Designing a minibinder against a bacterial HEPN domain-containing protein

Target sequence: MRTPEQVKWDFVQQWRDKARKDLAAGAVLLKEEFEDYDNVGFHAQQAAEKFIKAFLVRHQIEFPKSHDIALLRQLVARVDSRLAEKLAIADALTPYGVEFRYPGDLPAVSQGDGEKALRLAQQTRDLIMESLKSYLDAGRPGGGEPGKK

Starting binder sequence: MTLKEVIEGDEKQLREYIFFLKVAINARDDWDKEEVEKEIKELNLLIEQAESLLKSLKAFYKKNQ

Co-folded model of the target and the binder:
Amino acid sequence: MRTPEQVKWDFVQQWRDKARKDLAAGAVLLKEEFEDYDNVGFHAQQAAEKFIKAFLVRHQIEFPKSHDIALLRQLVARVDSRLAEKLAIADALTPYGVEFRYPGDLPAVSQGDGEKALRLAQQTRDLIMESLKSYLDAGRPGGGEPGKK
Amino acid sequence: MTLKEVIEGDEKQLREYIFFLKVAINARDDWDKEEVEKEIKELNLLIEQAESLLKSLKAFYKKNQ
Repeated sequence: MRTPEQVKWDFVQQWRDKARKDLAAGAVLLKEEFEDYDNVGFHAQQAAEKFIKAFLVRHQIEFPKSHDIALLRQLVARVDSRLAEKLAIADALTPYGVEFRYPGDLPAVSQGDGEKALRLAQQTRDLIMESLKSYLDAGRPGGGEPGKK
Repeated sequence: MTLKEVIEGDEKQLREYIFFLKVAINARDDWDKEEVEKEIKELNLLIEQAESLLKSLKAFYKKNQ
């Protein structure tokens, strides 16, 4: 049976890994001759959301199952208002998630829009991973050999 | 990562959204009503978006076989 600290460590890793897969998926779609960059935007939005969730889990902040980046960023502010301010860049990804996917109502996402979306998700990754660095570098609590590299 | 693996990952994510929607609907009378209704609305939007993106991506994949 895992301890609560081990469960938390494992979930932080799972959210981070899922977010990394979304970034990789976005990069693949950019290189394909797909020319519908809505999918790149979607993956960028998903990556940013999941990186932020990794932070919230690390700090034991409950979040609703809805995936609103602005809400998640407000929750970050309860722990680290300066990080939440820097994460405001992720708000620009909101259109790729929920509101801008109605058929026929919005212009197609350009290649440049997709590239920018992926860059913003990468910047979100970098901010979150820097914040998590000491926690992750300490290793899995109690479940292995603490202090080993 | 291959384009097929991207499609498979997106399909898995869609199945997870659908599962969470079913859980939220089943909890409708047992949980905070305002929060549950907001979650249901957002999950329906996420599902609709994911289905639209998958349809487009699958059509592209099949055309380029």

Nothing here is tested at the bench: the structures and all effects on binding are a model's predictions.

What happens when the starting binder, our template, receives D10->A/Y17->W in its first helix? Result: the calculation strongly disfavors this design. In the template, D10 hydrogen-bonds to target H43 and Y17 to target Q46, while the mutant cannot be placed reliably. Alanine has no side-chain group for such a bond and tryptophan reshapes the aromatic contact, but the pair does not reveal which matters.

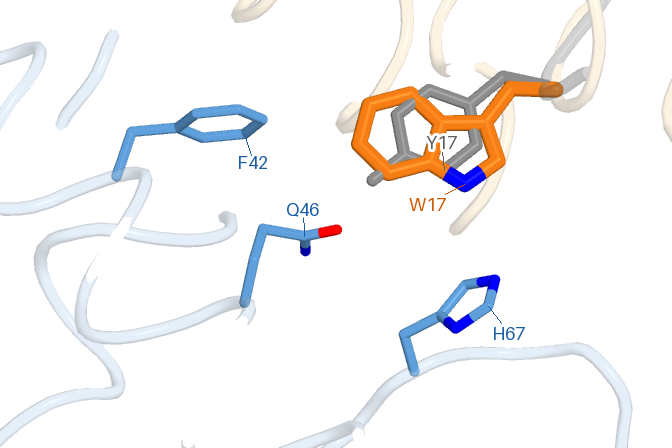
Y17->W, overlaid on the earlier pose beside target F42, Q46 and H67, with the old side chain gray, the new one orange and target residues blue. Here and below, any dashes link polar atoms that lie close in one sampled model; only those that persist from model to model count as bonds in the text.

What about Y17->F/L46->E, one mutation in each helix? Result: the design scores far below the template. Its position on the target is uncertain. Phenylalanine lacks the hydroxyl that Y17 can offer target Q46, and glutamate puts a charge where leucine rested against target H67. Either could be costly.

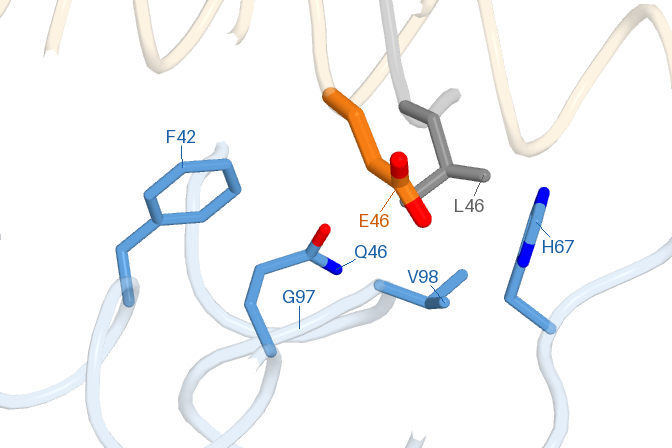
L46->E, overlaid on the earlier pose near target F42, Q46, H67 and V98.

Does L57->I, a swap between isomers in the second helix, make a difference? Result: it is heavily disfavored. L57 lies against F34 in a target loop, and the isoleucine version finds no dependable binding mode. Branching closer to the backbone may suit this contact or the helix less well, though that is only an inference.

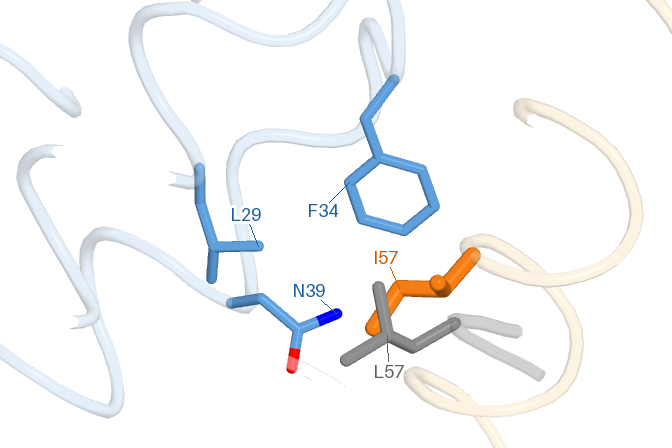
L57->I, overlaid on the earlier pose with target L29, F34 and N39.

How does Y17->L/E42->T compare? Result: it scores about level with the template, which we keep. L17 has no lasting target contact, and the hydrogen bonds from binder 17 to target Q46 and from binder Q13 to target K50 disappear. In the second helix, E42 only grazed target S66 and H67, and T42 likewise just brushes target K65, H67, V98 and E99. Those hydrogen bonds seem dispensable, at least in this combination.

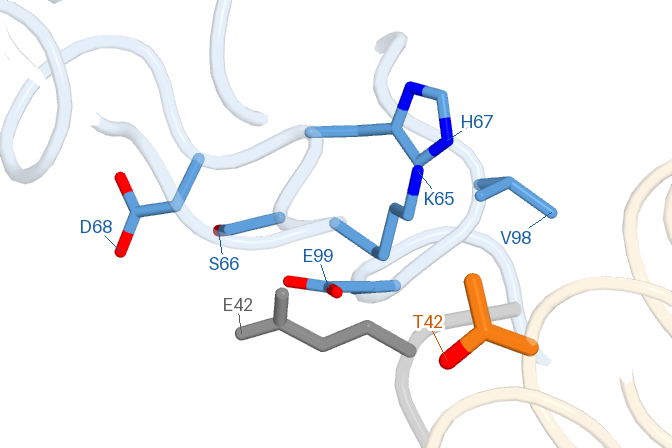
E42->T among target K65, H67, V98 and E99.

What does K38->L do in the second helix? Result: the calculation is essentially indifferent, and the template stays. The lysine only skims target L71 and the leucine makes no consistent contact, so a hydrophobic side chain appears to have little to work with here.

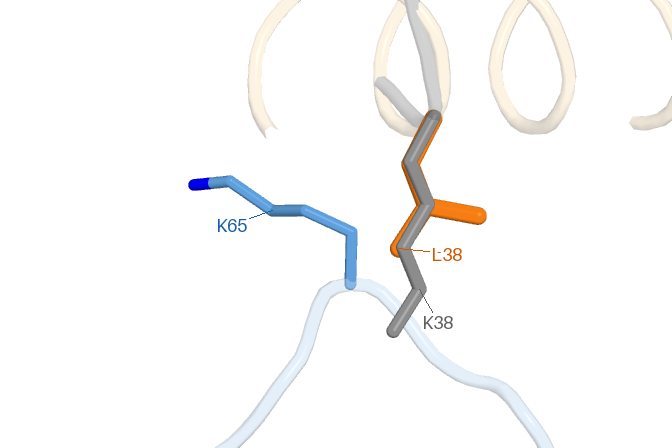
K38->L near target K65, with the old binder overlaid on the new pose.

And L53->F, farther along that helix? Result: this design scores far above the template and replaces it. Both side chains sit against D38, N39 and F42 on a target helix. Since the partners are unchanged, the likely explanation is fit: a broad, flat ring can cover more of this surface and offers target F42 an aromatic neighbor.

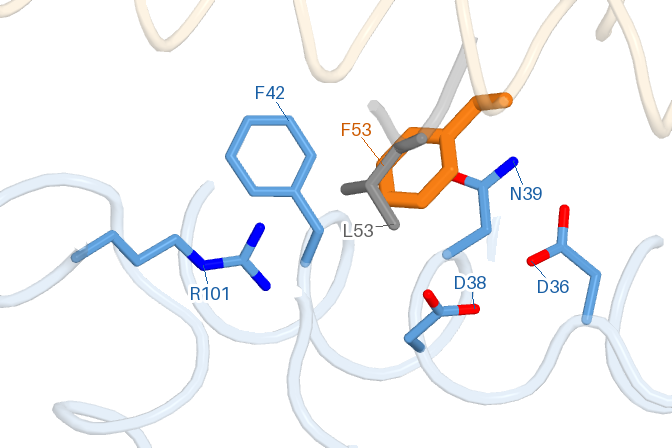
L53->F beside target D36, D38, N39 and F42.

With F53 in place, how does D10->E/E39->Y fare? Result: it is disfavored by the calculation. The longer E10 gives up the hydrogen bond to target H43 and hardly reaches it. Y39, in the second helix, still leans on target K65 but cannot form glutamate's salt bridge. Binder Q49 gains a hydrogen bond to the backbone of target R101, yet binder F53 trades target D38 and F42 for L29 and F34, and binder L46 also leaves F42. Any of these losses may contribute.

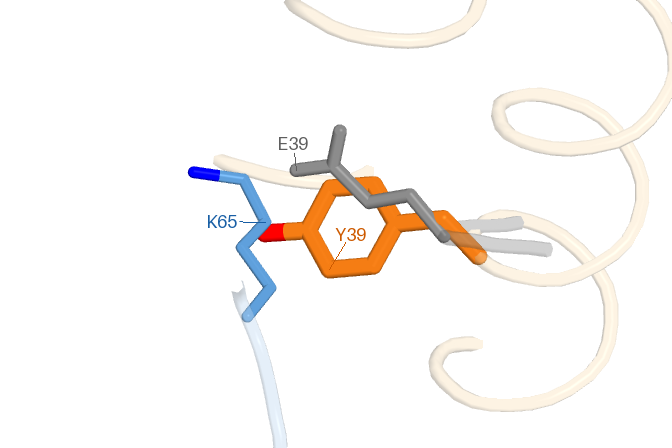
E39->Y next to target K65.

Where does L45->M/F53->N, both in the second helix, leave us? Result: far below the template. M45 keeps target V98 and exchanges P103 for E99. N53 hydrogen-bonds to target N39 but abandons D38 and F42, while binder L46 loses target F42 and binder L57 loses target L29. One polar bond probably cannot replace the ring's coverage, although methionine may share the blame.

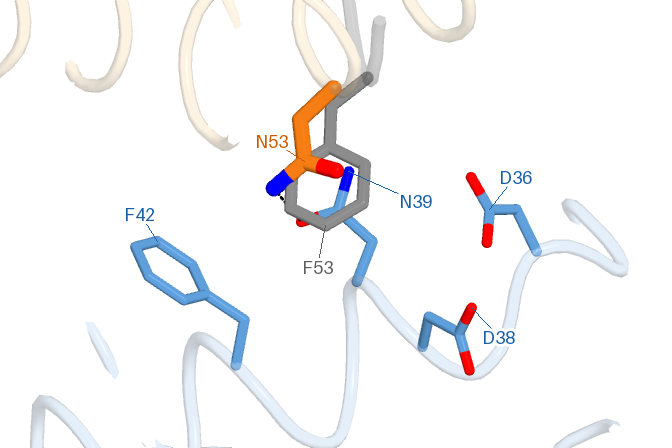
F53->N with target D36, D38, N39 and F42.

What follows from F20->D/L45->I? Result: the calculation favors this design, and it becomes the template. Position 20, in the first helix, has no regular target contact as either residue. I45 retains leucine's contacts with target V98 and P103 and adds R101 and Y102, while binder E42 settles against V98. Isoleucine's shape plausibly suits this patch, but the two mutations are never separated.

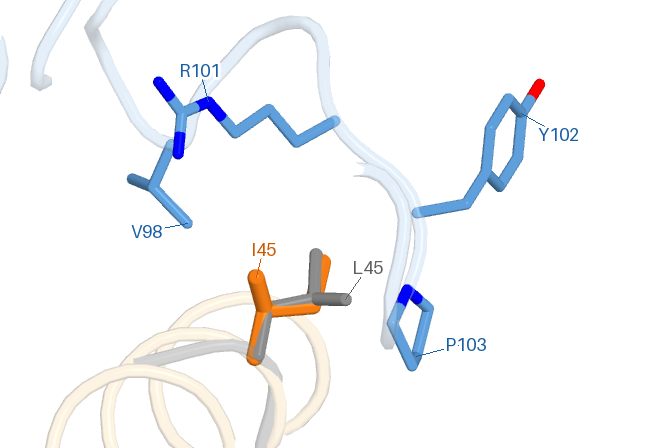
L45->I against target V98, R101, Y102 and P103.

How is Q13->N/F53->L received? Result: it is strongly disfavored. Q13, in the first helix, touched target K50 only lightly, and the shorter asparagine has no stable partner. L53 holds target N39 but lets go of D38 and F42. Binder M1 picks up target K21, whereas binder V6 loses target L29 and binder Q49 loses target L106. This agrees with a preference for the ring at 53, without clearing N13.

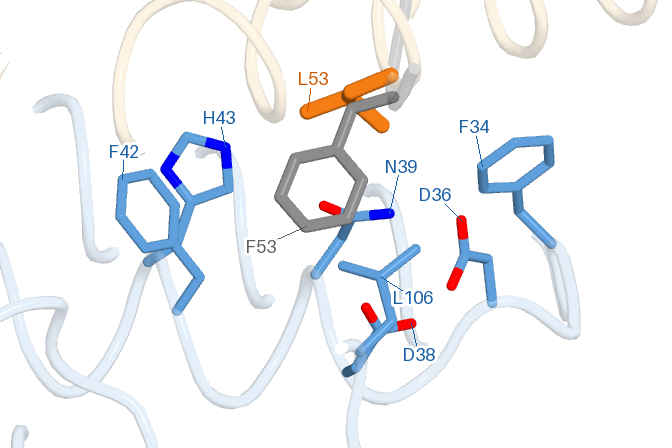
F53->L amid target D38, N39, F42 and their neighbors.

What if the second helix carries L46->F/F60->M? Result: the design scores below the template. F46 adds target H67 to leucine's partners, F42 and V98, but binder E42 comes away from V98. M60 keeps target F34 and drops E32. The ring at 46 may crowd its neighbor, or methionine may cover the target loop less well.

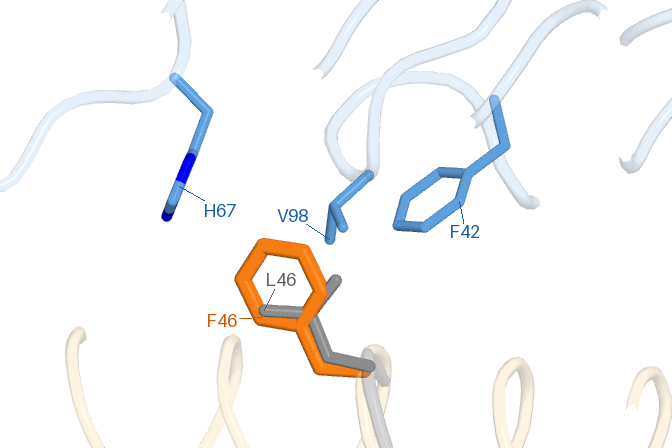
L46->F facing target F42, H67 and V98.

What is the effect of Q49->R, midway along the second helix? Result: the score hardly moves, so the template is retained. Q49 lies against target F42 and L106 and hydrogen-bonds to R101. Arginine keeps F42 and bonds instead to the backbone of target Y96 and G97, and binder M1 gains target K21. One set of contacts appears to compensate for the other.

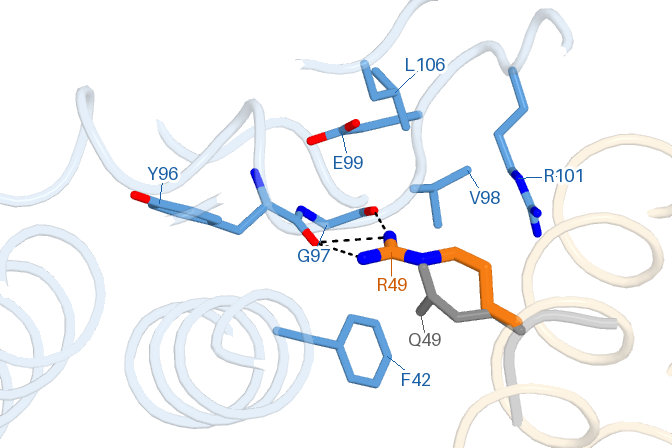
Q49->R near target F42, Y96, G97 and R101.

And Q49->E at the same position? Result: the calculation disfavors it. Glutamate forms a salt bridge with target R101 but leaves F42 and L106. Binder I45 loses target R101 and binder F53 loses target D38, though binder Q13 and E16 gain polar links to target K50 and K18. Glutamine and arginine both stay against F42, suggesting that this contact is worth more than the charge pair.

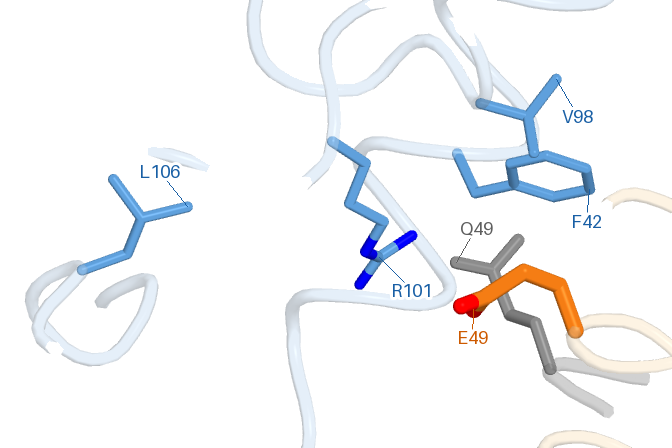
Q49->E with target F42, V98, R101 and L106.

How does L3->I/F53->K turn out? Result: it scores below the template. Near the start of the first helix, I3 keeps leucine's contacts with target V28 and E32. K53 touches target N39 and hydrogen-bonds to H43, but leaves D38 and F42. Binder D10 loses its own bond to H43, and binder V6 and I45 lose target L29 and R101, respectively. The contacts point toward lysine, without isolating it.

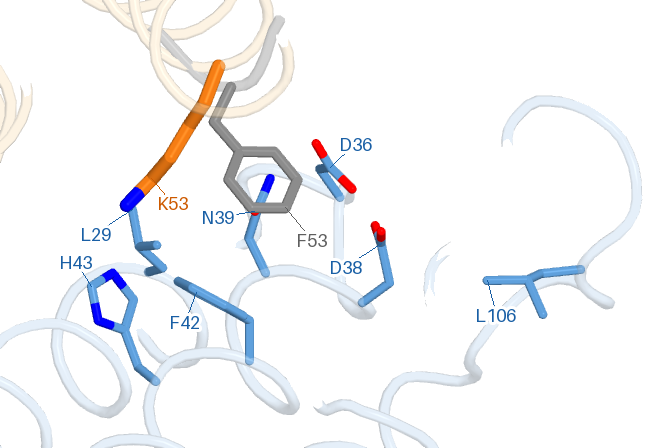
F53->K near target D38, N39, F42 and H43.

What does L3->K do on its own? Result: the design falls far below the template. Lysine makes a salt bridge with target E32 but gives up V28. Binder Q13 and Y17 hydrogen-bond to target K50 and Q46, while binder Q49 slips off target F42 and L106. Exposed polar bonds compete with water, which may be why they fail to repay the lost nonpolar contacts.

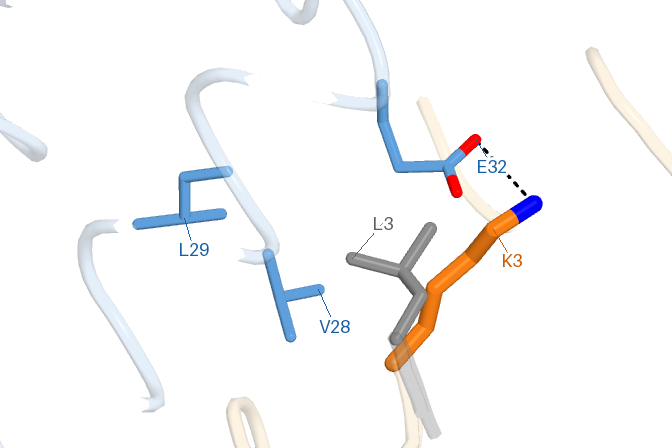
L3->K beside target V28, L29 and E32.

What about V6->W, a turn farther along? Result: it is sharply disfavored by the calculation. Valine nestles against A25, V28 and L29 on a target helix, and with tryptophan no trustworthy complex emerges. The site probably has too little room for so large a ring.

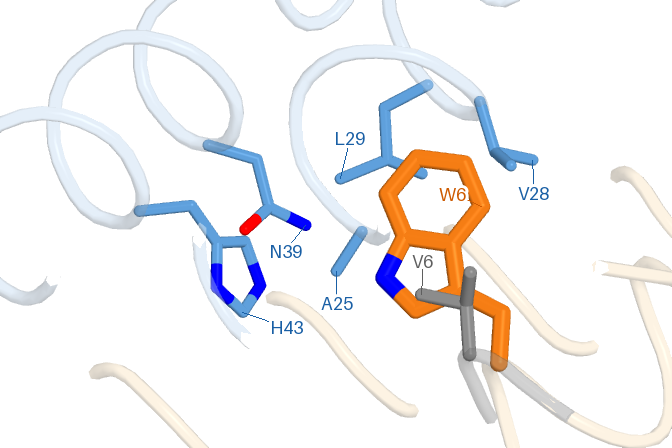
V6->W, overlaid on the earlier pose near target A25, V28 and L29.

Where does Q49->S/F53->L land? Result: below the template. S49 still hydrogen-bonds to target R101 but no longer reaches F42 or L106. L53 touches target F34 and N39, having left D38 and F42. Binder L46 loses target F42 and V98, and binder E42 also loses V98. Binder M1 meets target K21 and binder D20 pairs with target K65, but these gains apparently cannot offset the thinner cover over F42.

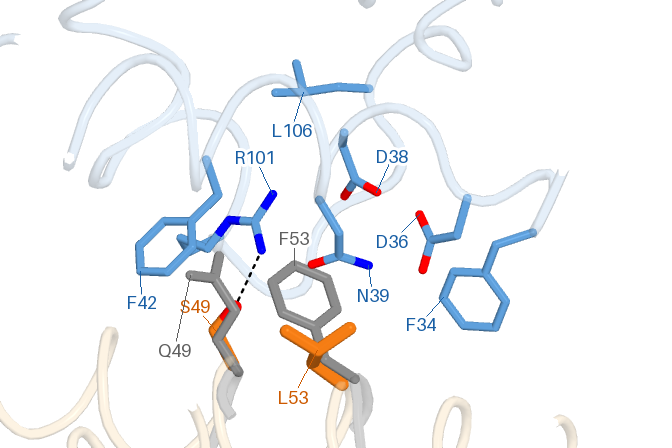
Q49->S/F53->L around target F34, N39, F42 and R101.

What comes of Y17->W/E42->D? Result: the design is favored by the calculation and becomes the template. Where Y17 only brushed target F42 and Q46, the larger W17 rests against both. D42 keeps target V98, adds H67 and avoids glutamate's close approach to the like-charged target E99. Binder M1, Q13 and E16 gain contacts with target K21, K50 and K18, respectively, while binder E39 loses its salt bridge to target K65 and binder Q49 leaves target L106. Either mutation may help. Tryptophan fared poorly alongside D10->A in the starting binder, so its effect seems to depend on the accompanying sequence.

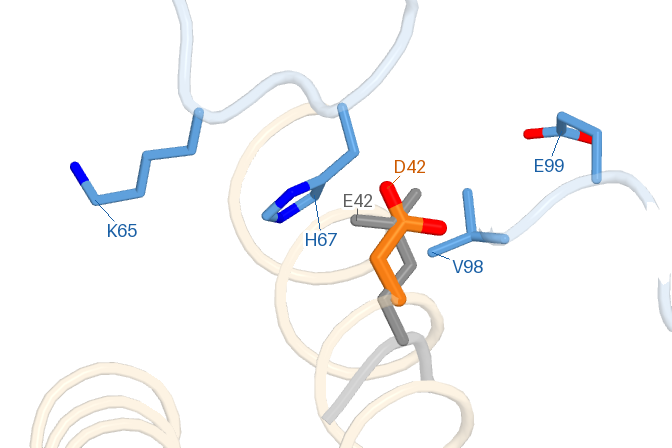
E42->D among target K65, H67, V98 and E99.

This is the best design overall. It carries Y17->W/F20->D/E42->D/L45->I/L53->F, scores far above the starting binder and has a confidently predicted interface.

Final binder sequence: MTLKEVIEGDEKQLREWIFDLKVAINARDDWDKEEVEKEIKDLNILIEQAESFLKSLKAFYKKNQ

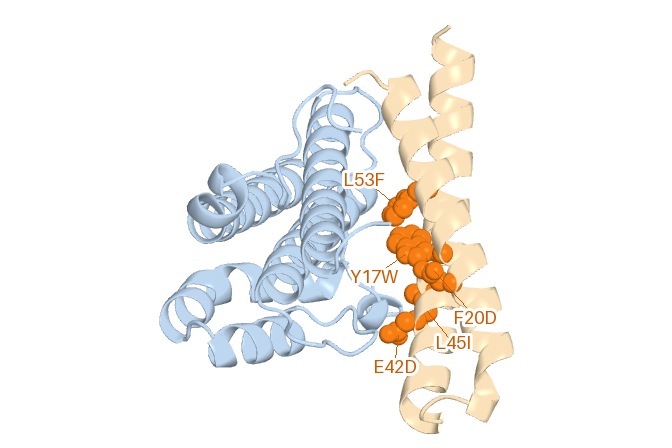
The whole final complex, with the target pale blue, the binder pale orange and side chains that differ from the start as orange spheres.

So what does this target want? The predictions favor close coverage of target F42 and its surroundings, most clearly by phenylalanine at binder 53, supported by L46 and a long polar side chain, glutamine or arginine, at 49. They also favor keeping a nonpolar residue at binder 3, a compact valine at 6 against target A25, V28 and L29, and leucine at 57 beside target F34.

The evidence is less direct for binder W17, D42 and I45, which arrive in favored pairs, and for retaining binder D10 opposite target H43 and binder F60 on the target's F34 loop. The predictions argue against tryptophan at 6, isoleucine at 57, and trading nonpolar contact for a salt bridge at 3 or 49.